The target is a DUF2188 domain-containing protein from Hyphomicrobiales. The site, a patch of strands and their flanking loops, was engaged by an antibody Fv.

Target sequence: MATIERALNAHSLYWVKDEKGDRIGIVWGLDGHWRWTVGQADSREADSFEAAKAAVEAMLGERVRVRPRGARAAA

Starting Fv: VH: QVQLVQSGAEVKKPGASVKVSCKAFGYTFTGYGIHWVRQAPGQGLEWVGWINPNNGETNYAQKFQGRVTMTRDTSISTAYMELSRLRSDDTAVYYCARIRKNSSGIDIWGQGTMVTVSS VL: DIQMTQSPSSVSASVGDRVTIACRASESIFEMLNWYQQRPGKAPQLLIYAASNLASGVPSRFSGSGSGTDFTLTINSLQPEDFATYYCQQDLLEPRTFGGGTKLEIK

Predicted structure:
Amino acid sequence: MATIERALNAHSLYWVKDEKGDRIGIVWGLDGHWRWTVGQADSREADSFEAAKAAVEAMLGERVRVRPRGARAAA
Amino acid sequence: QVQLVQSGAEVKKPGASVKVSCKAFGYTFTGYGIHWVRQAPGQGLEWVGWINPNNGETNYAQKFQGRVTMTRDTSISTAYMELSRLRSDDTAVYYCARIRKNSSGIDIWGQGTMVTVSS
Amino acid sequence: DIQMTQSPSSVSASVGDRVTIACRASESIFEMLNWYQQRPGKAPQLLIYAASNLASGVPSRFSGSGSGTDFTLTINSLQPEDFATYYCQQDLLEPRTFGGGTKLEIK
């Protein structure tokens, strides 16, 4: 199952990862909007994080799990 | 009005340490990441690391790991960079800089602090 | 670490010229590329973020393009204040590495 995970050094950057943990795309905030891409260097705009997530799911043809921010800190 | 003001120039001998301060004005200090970037005389820009002023999390370039410590004091809106075991090739201007909120790119730079390391 | 290679290292040009500066990343950085201008004796200033977005107050004669590994800064109709050093920076992975710089000098 692919995941979306916050990057360690960013406030608004998330990695899209495949089942093997390889980075296949990104979702990030830019100037009050969100951008996303999978498999391509050029990004597309979305109105929200949830819209970007939905677009990533549509591109992959599968549900994508967002890893909770606090789960890493709590473990 | 938004600005970062750094401490004054330092002259050090090899093996010493230096601590540079960076005071924020005109914005909410804890809301923006602080990067540290250095520039040796006549050379390009080199990323040293960054700190999240809200929670104190840091990340350092591998080259500086074990020699650099970045801290902050939120009560006086000030970030610090300490570099230890100084060498002559650490001679540079050290900048603190603020990352743009909810975006990429550094939008506000301090004036720079010259650190000279000479025997 | 992601290596950033700028070319040329220097260029001489006249006021009114069009100048193109290239930046290449050692691996894909998507659009996570910033451009900075540094005038002599001054701190750098942001010109372009996310490959193609002009920072506030930057004149429209500046433009950025590219994605993946190959990026370009273009200055149309050079002005006297544009003679400076220009740096690219990848903003994807730590360390957030800079290119070696391109010095733009008056001919």

Every structure and outcome here was computed, and none rests on a measurement. Numbering runs sequentially along each chain. Antibody residues are marked heavy or light, and unmarked residues are the target's.

At the start, the light chain covered the hydrophobic strand residues W15, I26, W28 and L30 and reached the loop from A41 to S43. Both chains met N9, and heavy R100 formed a salt bridge with D31. Each candidate was made from, and compared with, the best design so far, called the working design.

## Candidate 1

Heavy N102->Y replaced a hydrogen-bond partner of S12, and light M32->F a side chain lying against I26 and W28. The pair was expected to reduce affinity sharply and was dropped. No reliable bound arrangement emerged, so crowding by the two rings is only a guess.

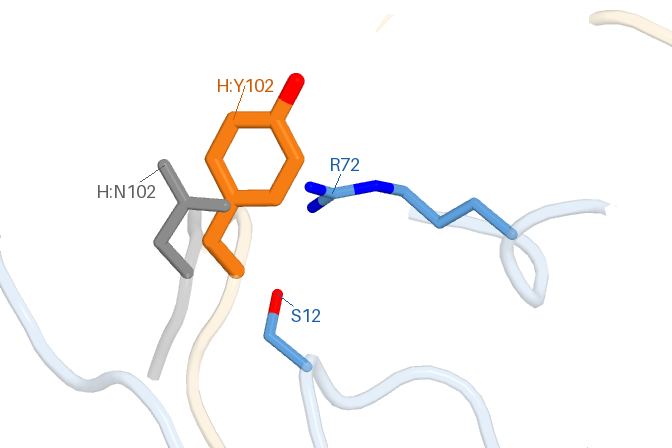
Heavy N102->Y is shown with target S12 and R72, the old side chain in gray, the new one in orange and the target residues in blue. The close-ups each come from a single predicted structure, whose polar contacts are dashed; the description keeps to bonds found in a majority of the models.

## Candidate 2

Light R96->Y removed an arginine that hydrogen-bonded to the side chain and backbone of N9. This swap was expected to enhance affinity greatly and gave the new working design. The tyrosine lay against A10 and bonded to its backbone. Heavy W50 also reached A10 and heavy S103 bonded to D31, although light E31 lost its salt bridge with R35. The ring probably suited this loop by covering a small nonpolar surface while still offering a hydrogen bond.

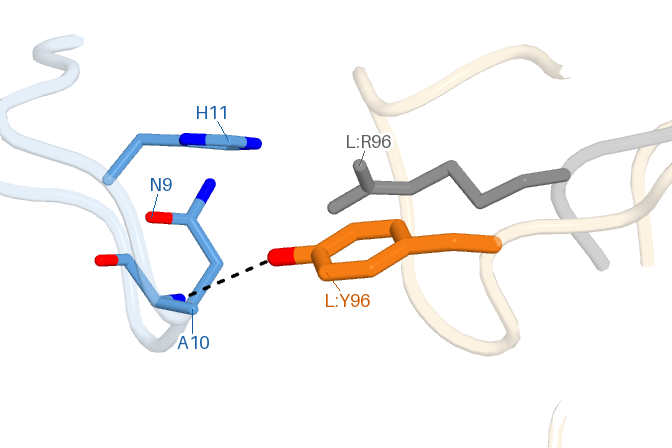
Light R96->Y is shown with target N9, A10 and H11.

## Candidate 3

Heavy I99->Q changed a residue that only grazed A10, while light M32->L changed one touching H11, L13, I26 and W28. Together they were expected to enhance affinity, and both were kept. The glutamine packed against A10 and H11, the leucine against W28 alone, and light Y96 gained contact with N9. A closer fit to that loop may explain the gain, but neither swap was tested alone.

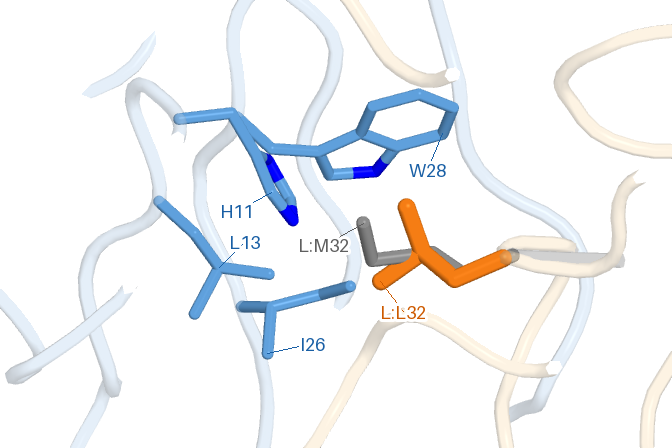
Light M32->L appears with target H11, L13, I26 and W28.

## Candidate 4

Heavy Q99->L, heavy N102->V and heavy S103->Q altered CDR-H3, whose old residues respectively packed against A10 and H11, bonded to S12 and bonded to D31. A large reduction in affinity was expected, and the working design stood. The valine merely brushed G29 and D31, the other two made no lasting contact, and light Y96 lost N9 and A10. The original polar side chains seem to have helped seat this region collectively.

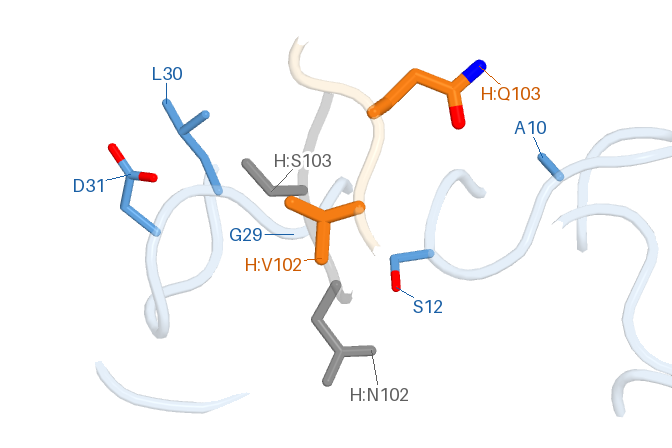
Heavy N102->V and heavy S103->Q appear with target A10, S12, G29, L30 and D31.

## Candidate 5

This candidate combined heavy E57->Y, light F30->W and light L32->M. The glutamate had paired with R69, the phenylalanine had spanned W15, G25, I26, T37 and A41, and the leucine had touched W28. Expected to reduce affinity markedly, the set was discarded. The tyrosine lay against R72, the tryptophan kept the old packing and bonded to the Q40 backbone, and the methionine touched I26 and W28. Losing the salt bridge, along with the contact between light L93 and W15, may have outweighed these additions.

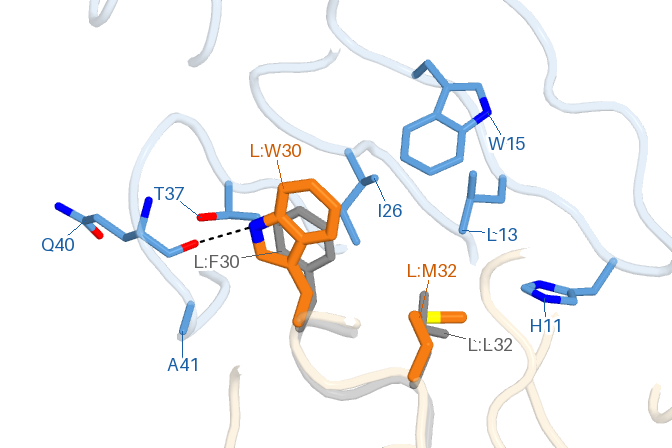
Light F30->W and light L32->M are drawn with target residues including W15, I26, T37, Q40 and A41.

## Candidate 6

Light L32->I moved the branch point of the side chain resting on W28. It was expected to reduce affinity, so leucine stayed. Isoleucine actually touched L13 and I26 as well as W28, and the contacts therefore do not explain the loss. Branching next to the backbone may have fitted less comfortably.

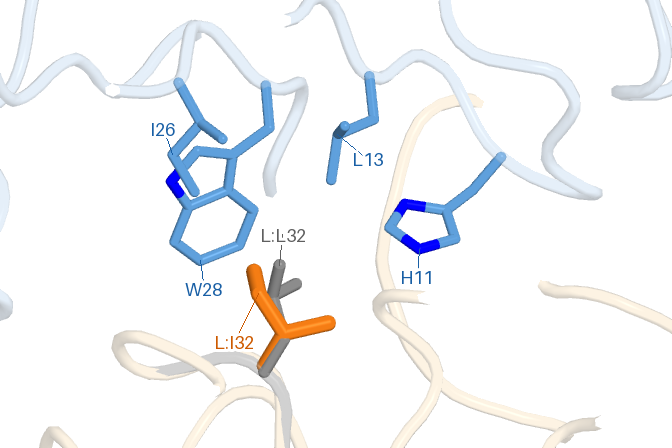
Light L32->I is shown with target H11, L13, I26 and W28.

## Candidate 7

Light F30->I replaced the ring spanning W15, G25, I26, T37 and A41. The expected result was a steep reduction in affinity, and the swap was not kept. Isoleucine reached only I26 and T37, while light E31 slipped off D42 and light A50 off W28. A compact, branched side chain apparently could not cover this broad patch as the flat ring did.

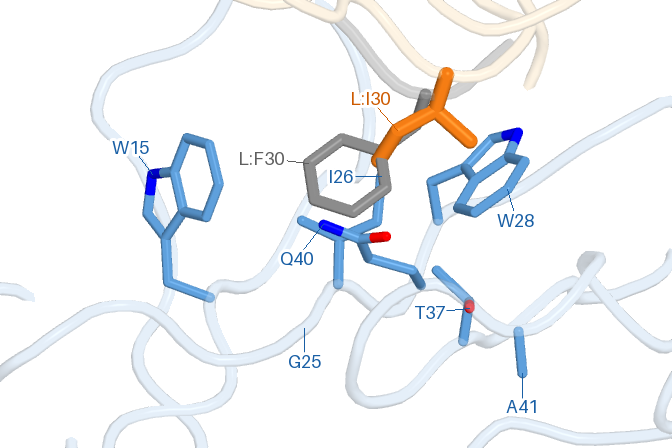
Light F30->I appears with target residues including W15, G25, I26, T37 and A41.

## Candidate 8

Heavy N102->D, light Y49->F and light E94->D came together. The asparagine had bonded to S12, the tyrosine had touched L30 and D31 and bonded to the latter, and the glutamate had skimmed L8 through A10. Affinity was expected to stay about the same, and the working design was retained. Heavy D102 kept the S12 bond, light F49 kept the packing without the hydrogen bond, and light D94 grazed L8. Unless opposing effects cancelled, the tyrosine hydroxyl probably contributed little.

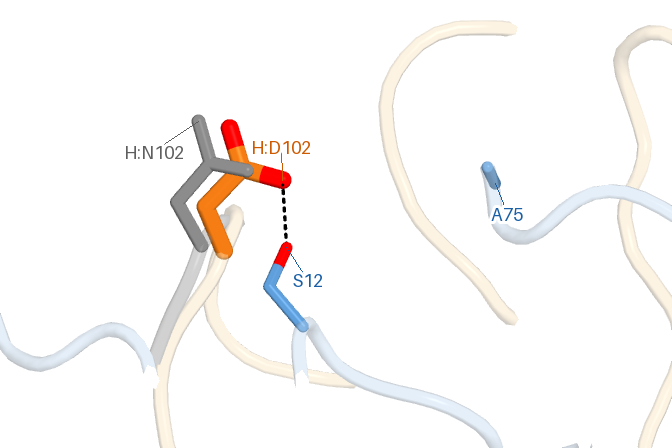
Heavy N102->D is drawn with target S12 and A75.

## Candidate 9

Light E31->I replaced a glutamate that touched D42 and S43 and hydrogen-bonded to S43, despite sitting near the negative charge of D42. The swap was expected to reduce affinity severely and was set aside. The complex could not be placed with confidence, leaving no new contacts to interpret. Plausibly, the polar hold on S43 mattered more than relief from repulsion.

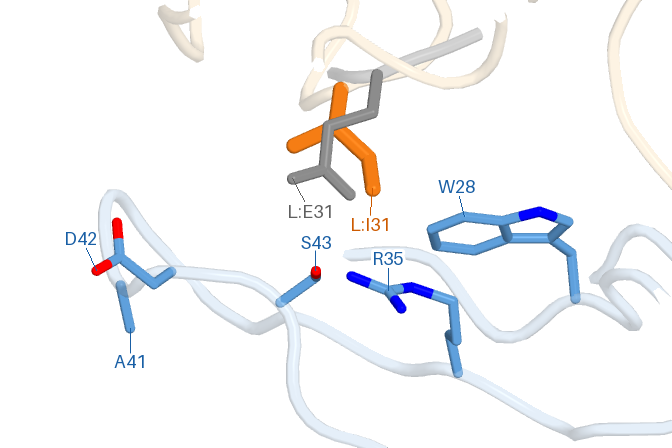
Light E31->I is shown with target W28, R35, A41, D42 and S43.

## Candidate 10

Heavy T58->E put a charge at a CDR-H2 position with no persistent target contact. Essentially no change in affinity was expected, and threonine remained. The glutamate found no partner either, which probably explains the indifference.

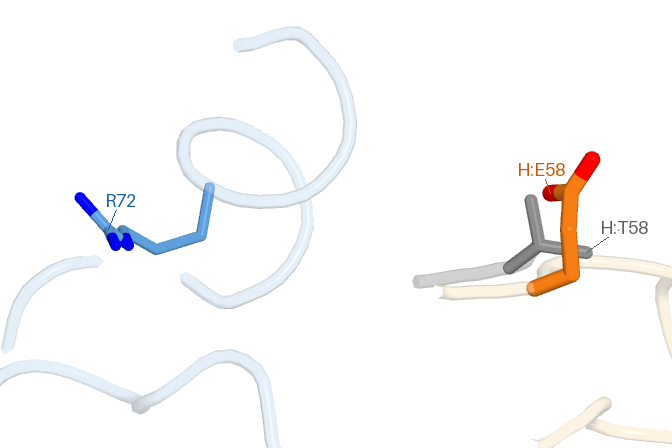
Heavy T58->E appears with target R72.

## Candidate 11

Heavy S104->Q lengthened a residue that brushed G29, and light E31->R reversed the charge beside D42 and S43. The two were expected to reduce affinity greatly, and neither was kept. The glutamine reached W28 and the G29 backbone, but the arginine lost the S43 bond and lay near the positive R35. Heavy W50 and heavy Q99 also left A10. The reversal may have traded one repulsion for another while giving up a hydrogen bond, though its share is uncertain.

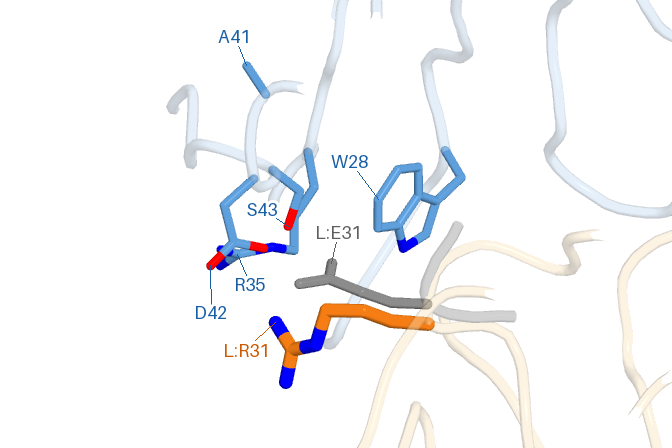
Light E31->R is drawn with target W28, R35, A41, D42 and S43.

## Candidate 12

Light D91->Y changed a residue that held H11 through packing and a backbone hydrogen bond. A large reduction in affinity was expected, so aspartate stayed. Tyrosine made no stable target contact. Although heavy S104 picked up the H11 backbone, heavy W50 and heavy Q99 lost A10, and heavy S103 lost D31. The bulky ring probably disturbed how the two chains cradled the target loop.

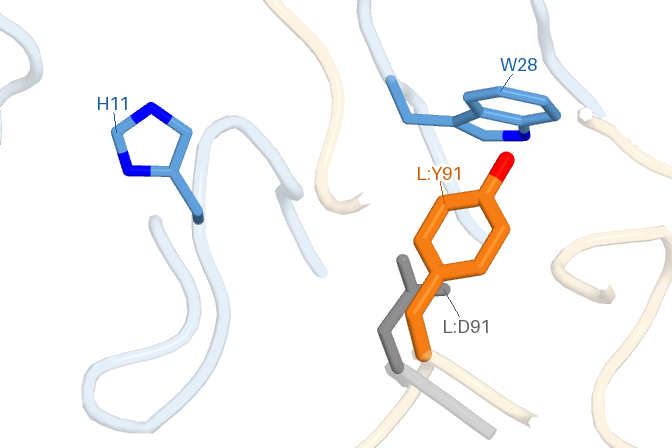
Light D91->Y is shown with target H11 and W28.

## Candidate 13

Heavy N59->Q, heavy S103->Y and light D91->Q replaced residues that respectively grazed L8, bonded to D31 and held H11. The combination was expected to reduce affinity sharply and was dropped. Heavy Q59 skimmed N9 and heavy Y103 packed against H11, L13 and W28, but light Q91 had no steady partner, and light Y96 lost N9 and its bond to A10. As in candidate 12, replacing light D91 accompanied a looser hold around A10, a plausible source of the loss.

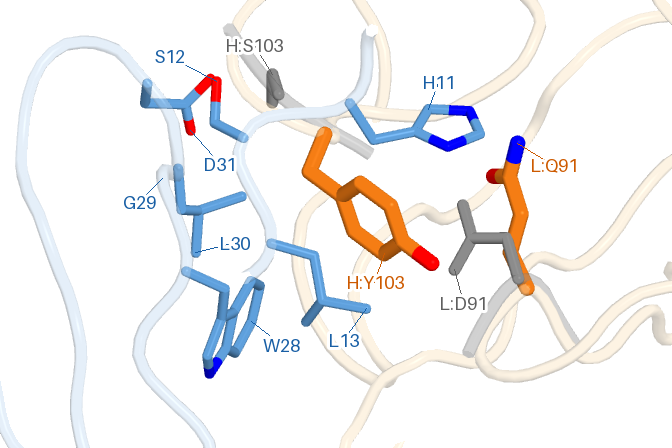
Heavy S103->Y and light D91->Q appear with target residues including H11, L13, W28 and D31.

## Candidate 14

Heavy G33->Y, light L93->E and light E94->D were made together. The glycine had no regular contact, the leucine had rested on W15, and the glutamate had skimmed L8 through A10. This set was expected to enhance affinity and became the working design. Heavy Y33 packed against A10, light E93 formed a salt bridge with R23, and light D94 had no steady partner. Heavy W50 gained L8, while light Y96 gave up its packing on A10 and heavy S103 a bond to D31. The new ring and charge pair are the likeliest contributors, but their effects cannot be separated.

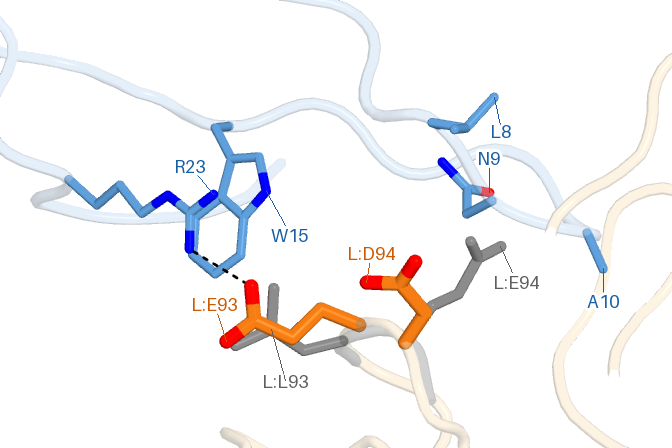
Light L93->E and light E94->D are drawn with target L8, N9, A10, W15 and R23.

## Candidate 15

Heavy E57->M replaced the salt-bridge partner of R69, and light F30->A the ring over W15, G25, I26, T37 and A41. Reduced affinity was expected, and the pair was left behind. Methionine only brushed L8, alanine touched just W28, and light E31 lost its bond to the S43 backbone. The missing charge pair, the uncovered patch or both could account for the result.

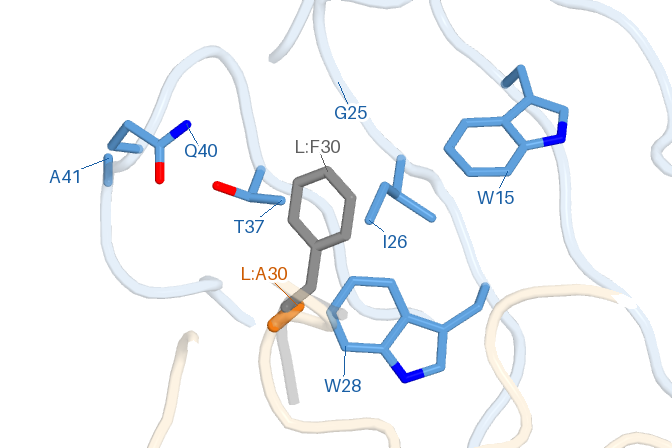
Light F30->A is shown with target residues including W15, I26, W28, T37 and A41.

## Candidate 16

Light F30->V placed a small branched residue where the ring had covered that same patch. It was expected to reduce affinity, and phenylalanine stayed. Valine touched I26, W28 and T37 but missed W15, G25 and A41. As with isoleucine, light E31 lost D42 and light A50 lost W28, suggesting that the ring also helped position its neighbours.

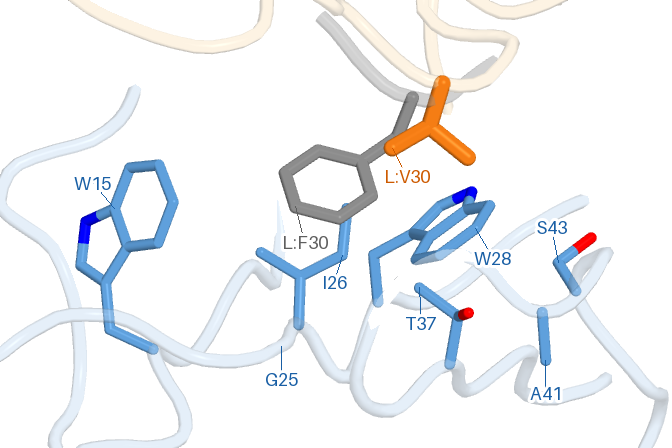
Light F30->V appears with target residues including W15, G25, I26, W28, T37 and A41.

## The final design

Candidate 14 was the best overall, with predicted affinity greatly enhanced over the start. It carried heavy G33->Y and heavy I99->Q, together with light M32->L, light L93->E, light E94->D and light R96->Y, and its interface was modelled with confidence.

Final Fv: VH: QVQLVQSGAEVKKPGASVKVSCKAFGYTFTGYYIHWVRQAPGQGLEWVGWINPNNGETNYAQKFQGRVTMTRDTSISTAYMELSRLRSDDTAVYYCARQRKNSSGIDIWGQGTMVTVSS VL: DIQMTQSPSSVSASVGDRVTIACRASESIFELLNWYQQRPGKAPQLLIYAASNLASGVPSRFSGSGSGTDFTLTINSLQPEDFATYYCQQDLEDPYTFGGGTKLEIK

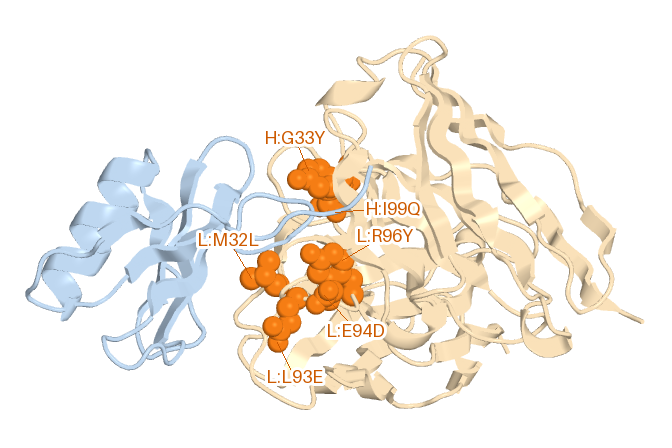
The whole final complex is shown with the target in pale blue, the antibody in pale orange and the side chains that differ from the start as orange spheres.

## What the target wants

At the target loop from L8 to S12, the predictions favored aromatic packing supported by hydrogen bonds. Tyrosine at light 96 had the clearest support, with heavy Y33, heavy W50 and heavy Q99 gathered around A10. Light 91 was best left as aspartate against H11, and either asparagine or aspartate at heavy 102 kept the bond to S12.

Over the strands, they favored phenylalanine at light 30 and leucine at light 32. Around the edge, they favored glutamate at light 31 for bonding to S43. The best design also paired heavy E57 with R69, heavy R100 with D31 and light E93 with R23, although none of these salt bridges was tested alone.

The predictions argued against smaller aliphatic residues at light 30, isoleucine at light 31 or light 32, and a bulky ring at light 91. On the weaker evidence of combined swaps, they also disfavored a positive charge at light 31 and hydrophobic replacements for the polar residues of heavy CDR-H3. Extra contacts did not reliably enhance predicted affinity, especially when the hold around A10 was loosened.